# Editing a minibinder against phosphoglycerate mutase from Deltaproteobacteria bacterium

Target sequence: MGRLLLIRHGESEGNRDRVFCRTPDVPLTEEGRCQARAAGEWIAERYAPVRIVTSPFARARQTADILAGVLGLAVVVEPGLRERSYGELAGQPYGAVRAHPDYDPGVYWQWCPPGGESLVEVAARAGEVLDRVARSAPGGDVLIVSHAAVMAALRCHVTGAWERGRVTPNAGIALVEHRDGAYLGLQLPGD

Starting binder: MFKVSDIDKDNLREEAEKRIKIADKYAKGGLWTEEINDSRDYLLKNGDKETVDLVDDGYSKYQY

Structure prediction before any mutation:
């Protein structure tokens, strides 16, 4: 009955520059704000959202605030939805992951950047939030605003399998249905 | 829609360039699909180092 709309935040300055954000405070670009507004309008035409839950990081909160303005909803912050910590790679170009000598793409979910988190650890904390939200029986659709790595981790949490890394555009949406204590799957709205 | 089955297996580098442009178009104004993800996964699994590097870089904005 209830649908969970997993939403990646709009374009941030880190995404624009193709670097891992150094801090939680890195904001959306103007394009990121436009993306969030467009996502909110798209959702308003197709869904009946009653709640927005967001990562505490500025780029996610800013996305959630824009969605809230479009949809007329309150925003709740959940620390478990924060982006994967990339540890010592913070501020580095995205290519630093694949260039890292310990990185094995065949088991990419297990790799823990020095001082950071594996995707398995992200799935554990973000999955707990998703489960709690789903069980709360909100009586309508819930938006879950988070980050790229969390989207990939939650896909595994919902489907039970790690696949070769799935990706999500900024402000991209994944649809998760939950019924009677079970997830029924994950779909992309273009499907 | 560009399907994985339509990938020219003899020209994976050129296919990667094409598929990245398709993904960029869907990110701007279309709706993301599993075919986009499946195309990326196929190219990463079957491409040579140059192709894999190209795909990883071209999709990096959607991964991180």
């Amino acid at each position: 009955m209830g649908r969970l709309l997993l939403i990646r935040h709009g374009e941030s300055e880190g995404n624009r520059d193709r670097v891992f954000c150094r801090t939680p405070d890195v904001p959306l670009t103007e394009e990121g704000r436009c993306q969030a507004r467009a996502a909110g309008e798209w959702i308003a035409e197709r869904y009946a959202p009653v709640r927005i839950v967001t990562s505490p990081f500025a780029r996610a909160r800013q996305t959630a605030d824009i969605l809230a303005g479009v949809l007329g909803l309150a925003v709740v912050v959940e620390p478990g939805l924060r982006e994967r910590s990339y540890g010592e790679l913070a501020g580095q170009p995205y290519g630093a992951v694949r260039a890292h000598p310990d990185y094995d793409p065949g088991v990419y979910w297990q790799w823990c950047p020095p001082g950071g988190e594996s995707l398995v650890e992200v799935a554990a904390r973000a999955g707990e939030v998703l489960d709690r939200v789903a069980r709360s029986a909100p009586g309508g659709d819930v938006l879950i605003v988070s980050h790229a790595a969390v989207m990939a981790a939650l896909r595994c949490h919902v489907t039970g399998a790690w696949e070769r890394g799935r990706v999500t555009p900024n402000a991209g949406i994944a649809l998760v249905e939950h019924r009677d204590g079970a997830y029924l799957g994950l779909q992309l709205p273009g499907d | 829609m560009f399907k994985v089955s339509d990938i020219d297996k003899d020209n994976l580098r050129e296919e990667a360039e094409k598929r990245i442009k398709i993904a960029d178009k869907y990110a701007k104004g279309g709706l993301w699909t599993e075919e986009i993800n499946d195309s990326r996964d196929y190219l990463l699994k079957n491409g040579d180092k140059e192709t894999v590097d190209l795909v990883d870089d071209g999709y990096s904005k959607y991964q991180y």

All structures and outcomes here were computed, and none came from a binding assay.

## W32S

The first mutant, W32S, ranked far worse than the starting design. Binder W32, in a loop, had rested against target V167 and P169, hydrogen-bonded to the V167 backbone and paired its own backbone with target G190. With serine, the complex could not be modelled reliably. Such a small side chain probably left the nonpolar patch uncovered.

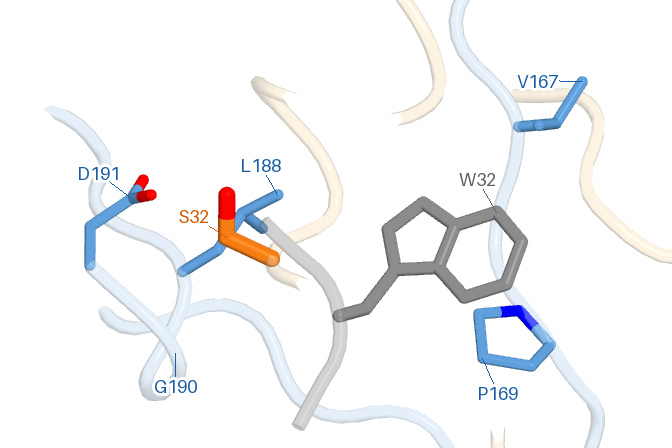
W32S is overlaid on the earlier pose near V167, P169, L188, G190 and D191, with the old side chain gray, the new one orange and target residues blue. These views use one predicted model apiece and draw its polar contacts as dashes; the discussion ignores those that don't recur across predictions.

## W32R

The predicted effect of W32R was also strongly negative. The arginine made a backbone hydrogen bond to target D191 but kept none of the tryptophan's contacts, and its binder neighbors L31 and T33 came away from target G190. Length alone apparently could not replace a broad aromatic ring.

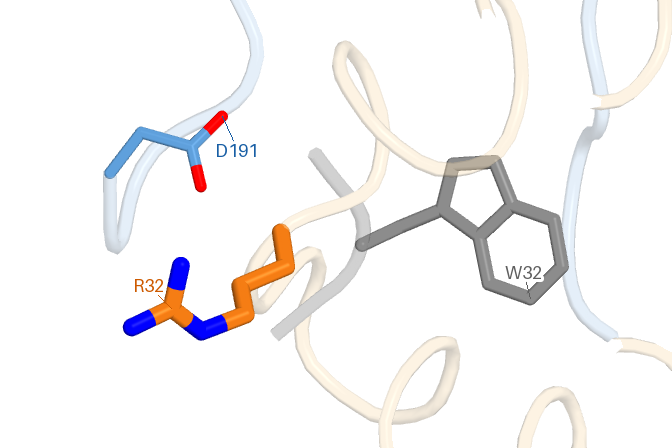
W32R is shown with target D191, the old binder overlaid on the new pose.

## W32R+Y64L

This double mutant ranked far below the starting design and gave no dependable binding arrangement. Y64, the binder's last residue, had nestled among target F20, Y86, Y94 and V97, a largely aromatic cluster well suited to a ring. Since W32R had already fared badly alone, the leucine's share could not be judged.

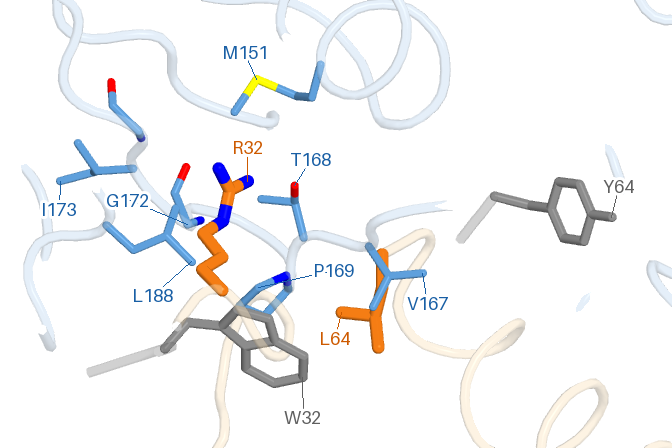
W32R+Y64L is overlaid on the earlier pose, with target residues including V167, T168, P169 and L188.

## N37W

N37W had a large negative predicted effect. In the binder's second helix, N37 had lain against target R166 and hydrogen-bonded to the V167 backbone. Tryptophan instead engaged target R164 and G165. Binder D38 and D41 gained salt bridges to R164, but W32 lost its hydrogen bond to V167, suggesting that the added bulk disturbed the neighboring anchor.

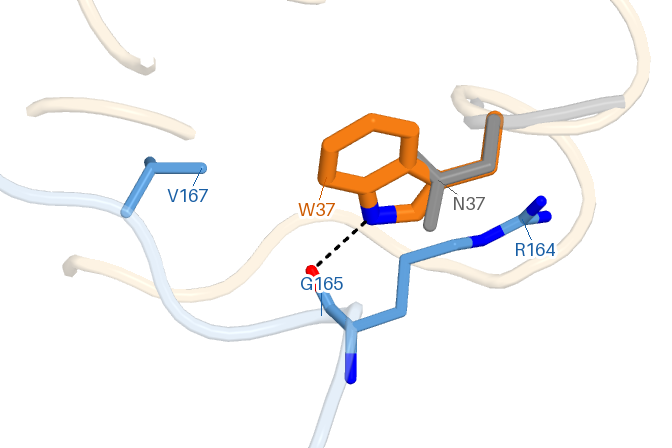
N37W is shown with target R164, G165 and V167, the old binder overlaid on the new pose.

## E34S

E34S ranked better and became the current lead. Binder E34, in the second helix, had formed salt bridges with target R155 and R166 and touched L188, but it also sat close to the negatively charged D191. Serine gave up the bridges, kept the backbone hydrogen bond to D191 and added another to the same residue. Elsewhere, binder S60 gained a hydrogen bond to target R18. A short polar side chain may simply have fitted better beside D191.

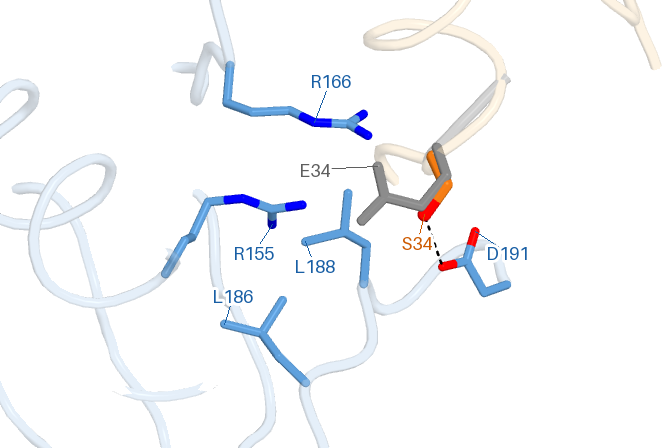
E34S is shown with target R155, R166, L186, L188 and D191.

## D57Q+Y64W

Built on the E34S lead, D57Q+Y64W ranked far worse, and its placement on the target was uncertain. Binder D57, in the third helix, had held target R18 through a salt bridge and a backbone hydrogen bond. Glutamine removed the charge, while tryptophan demanded more room in the aromatic cluster around binder position 64. Either edit could have been responsible.

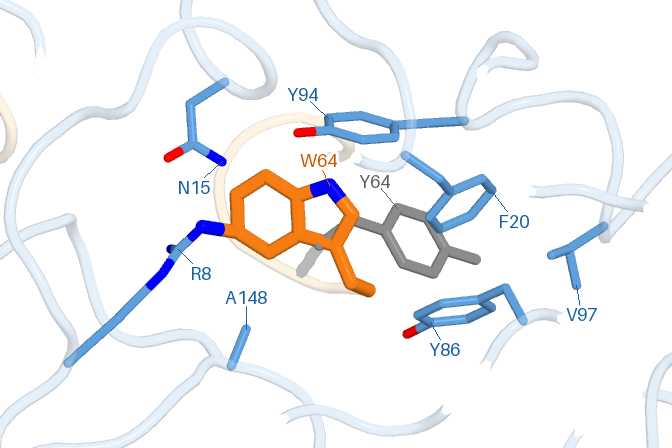
Y64W is shown with target R8, N15, F20, Y86, Y94, V97 and A148.

## G58W

For G58W, the predicted effect was strongly negative. Neither glycine nor tryptophan at this third-helix position touched the target consistently, so direct contacts did not explain the result. Binder W32 lost its backbone pairing with target G190, and binder K61 its backbone hydrogen bond to target R8. The large ring may have shifted how the binder sat, despite a few new contacts elsewhere.

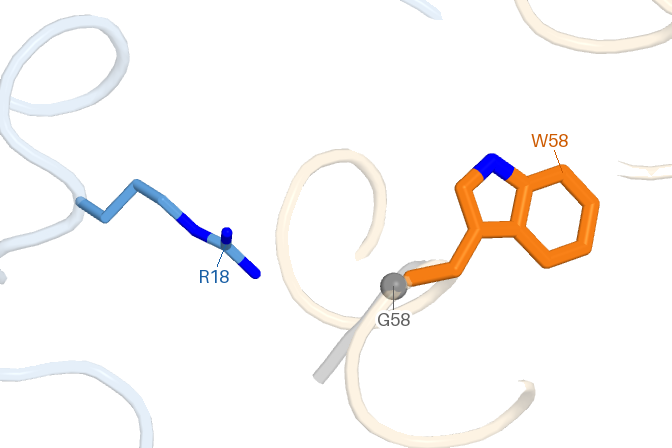
G58W is shown with target R18.

## T33W+Y64I

The T33W+Y64I mutant ranked much worse than the current lead, with no reliable model of the complex. Binder T33 had sat against target G190, in the same loop as W32. Tryptophan could have crowded that loop, and isoleucine could have filled the aromatic cluster less well than tyrosine, but the two possibilities were not separated.

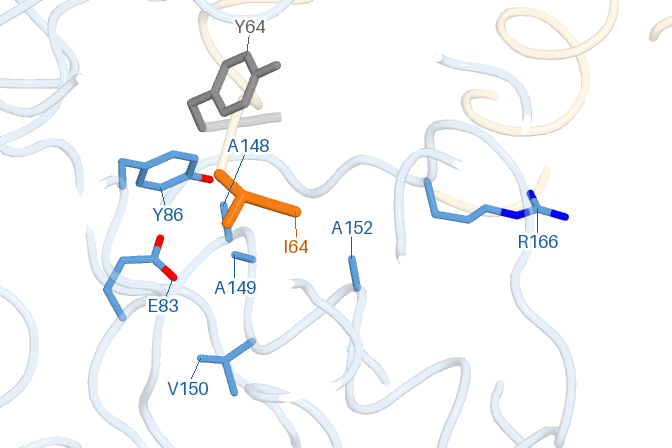
Y64I is overlaid on the earlier pose, with target residues including E83, Y86, A148 and A149.

## S60T+K61V

Together, S60T and K61V had a large negative predicted effect. Binder T60 still touched target Y94 but lacked the serine's hydrogen bond to R18. Binder V61 kept the backbone hydrogen bond to target R8 and gained contact with R18. These modest differences did not readily account for the drop. Both new residues were beta-branched, which helices tend to disfavor, so the end of the third helix may have suffered.

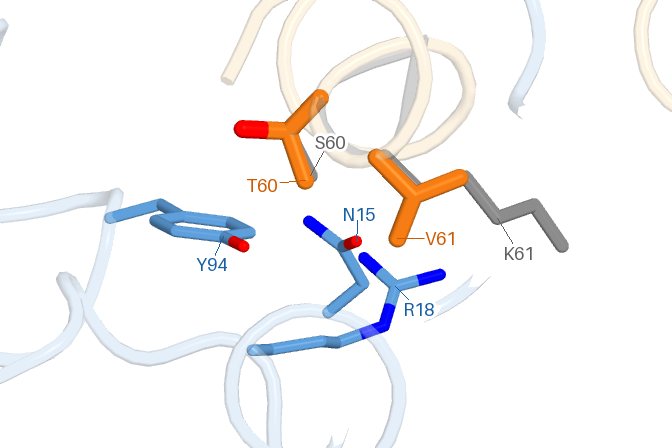
S60T+K61V is shown with target N15, R18 and Y94.

## Y62N+Y64I

Y62N+Y64I ranked far worse than the current lead. Binder Y62, late in the third helix, had covered target V167 and P169 and paired its backbone with T168. With this ring and that of Y64 both gone, no trustworthy arrangement emerged. Losing so much aromatic surface was a plausible cause, though neither edit was tested alone.

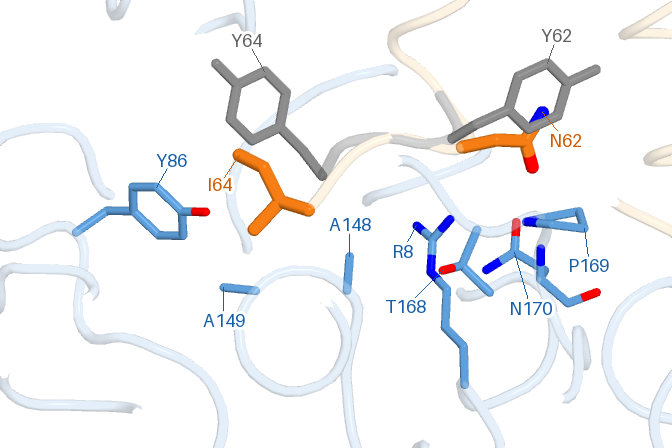
Y62N+Y64I is overlaid on the earlier pose, with target residues including R8, Y86, T168 and P169.

## D53E

The predicted effect of D53E was neutral, and the E34S lead stayed. Binder D53, in the third helix, had only grazed target R98, and glutamate made no consistent contact. The hydrogen bond from binder S60 to target R18 also disappeared without an evident penalty, which suggested it mattered little.

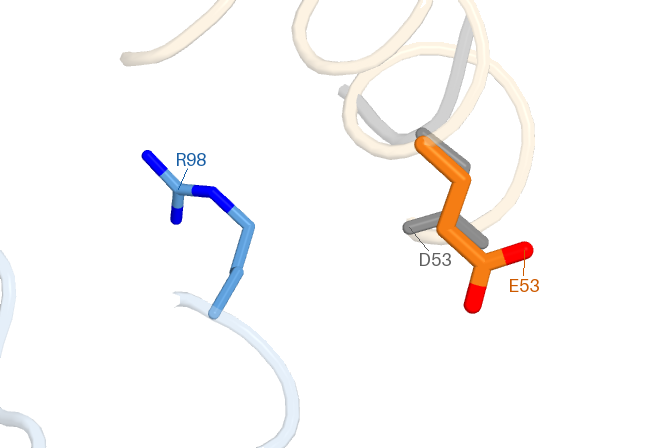
D53E is shown with target R98.

## S34D+N37G

With S34D+N37G, the predicted effect was positive, and this mutant took over as the current lead. Binder D34 formed salt bridges with target R155 and R164 and kept the backbone hydrogen bond to D191, although it brought a like charge near that residue again. In the previous lead, binder N37 had only brushed target V167 and L188, so glycine gave up little and still skimmed V167.

Binder Y62 gained contact with target T168, while binder L31 and Q63 lost theirs with target W42 and V167, respectively. Aspartate's shorter reach may have suited the arginines better than the original glutamate, or glycine may have made room. The credit belonged to the pair.

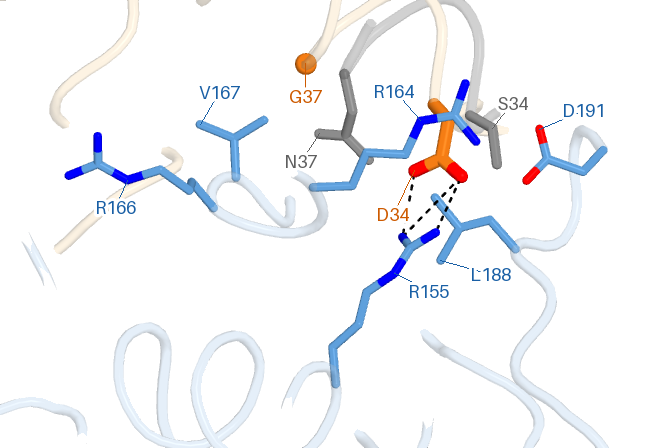
S34D+N37G is shown with target R155, R164, R166, V167, L188 and D191.

## Y62F

Compared with the new lead, Y62F ranked far worse. Phenylalanine still lay against target V167 and P169 and kept the backbone pairing with T168, but no longer nestled against that threonine. Binder R40 also lost contact with V167. The result implied that the tyrosine hydroxyl mattered, although no hydrogen bond from it was identified and the contacts explained little of so large a drop.

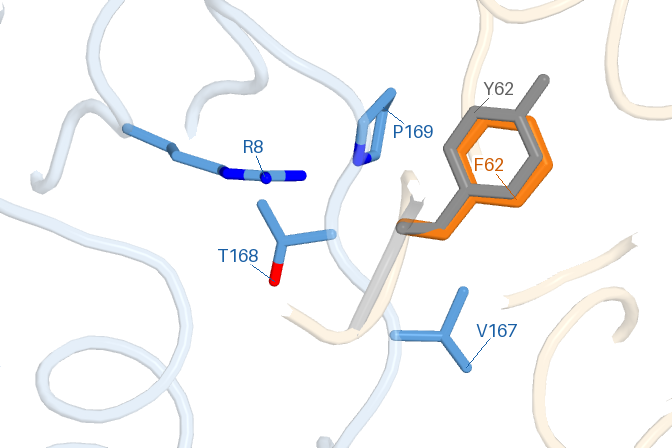
Y62F is shown with target R8, V167, T168 and P169.

## G37N+D38N

The predicted effect of G37N+D38N was strongly negative. Restoring binder N37 brought back its contact with target R166 and its hydrogen bond to the V167 backbone. However, binder N38 swapped the aspartate's salt bridge with target R164 for a hydrogen bond to R166, and binder D34 lost its bridge to R164 too. Losing charge pairing there probably outweighed the gains, though the edits could not be judged separately.

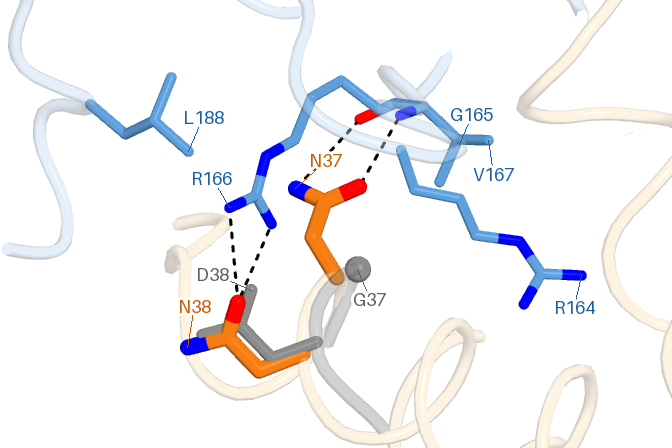
G37N+D38N is shown with target R164, G165, R166, V167 and L188.

## Y62W

Y62W ranked far below the current lead. Tryptophan kept contact with target P169 and made a backbone hydrogen bond to R8, but lost V167 and T168, including the backbone pairing. Taken with Y62F, this suggested that the site needed tyrosine's particular shape and polar tip, beyond mere aromatic character.

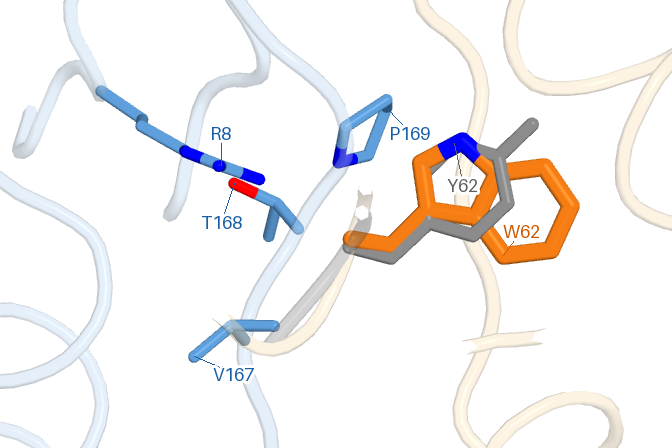
Y62W is shown with target R8, V167, T168 and P169.

## What the predictions favored for this target

The best design overall came from S34D+N37G and differed from the start by E34D+N37G. It ranked better than the starting design, and its interface was predicted with confidence.

Final binder: MFKVSDIDKDNLREEAEKRIKIADKYAKGGLWTDEIGDSRDYLLKNGDKETVDLVDDGYSKYQY

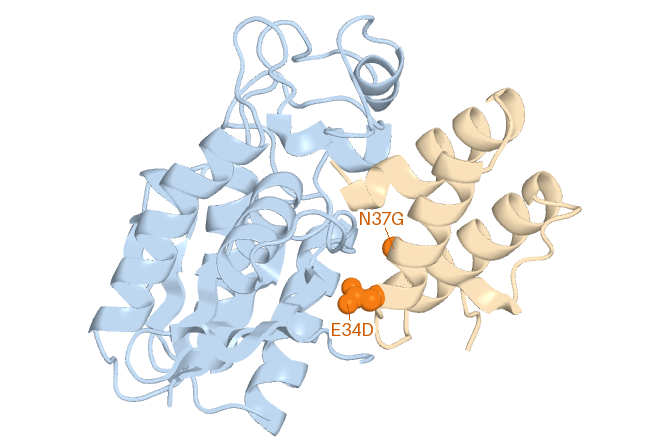
The whole final complex is shown with the target pale blue, the binder pale orange and the side chains that differ from the start as orange spheres.

The predictions favored tryptophan at binder position 32 and tyrosine at 62, both against target V167 and P169, with backbone pairing to G190 and T168, respectively. Binder Y64 occupied the cluster of target F20, Y86, Y94 and V97. Every mutant that replaced it ranked far worse, but each carried a second edit, so the case for tyrosine there was less direct.

Around these rings, the favored design met target arginines with binder aspartates: D34 with R155 and R164, D38 with R164, D56 with R98 and D57 with R18. More salt bridges did not guarantee a better ranking, since serine beat glutamate at position 34. The preferred combination was a short acid there with glycine at 37.

The predictions argued against replacing binder W32 or Y62, or putting tryptophan at 37 or 58. More tentatively, because the evidence came from paired edits, they disfavored neutralizing D38 or D57, adding bulk at 33 and placing beta-branched residues at 60 and 61.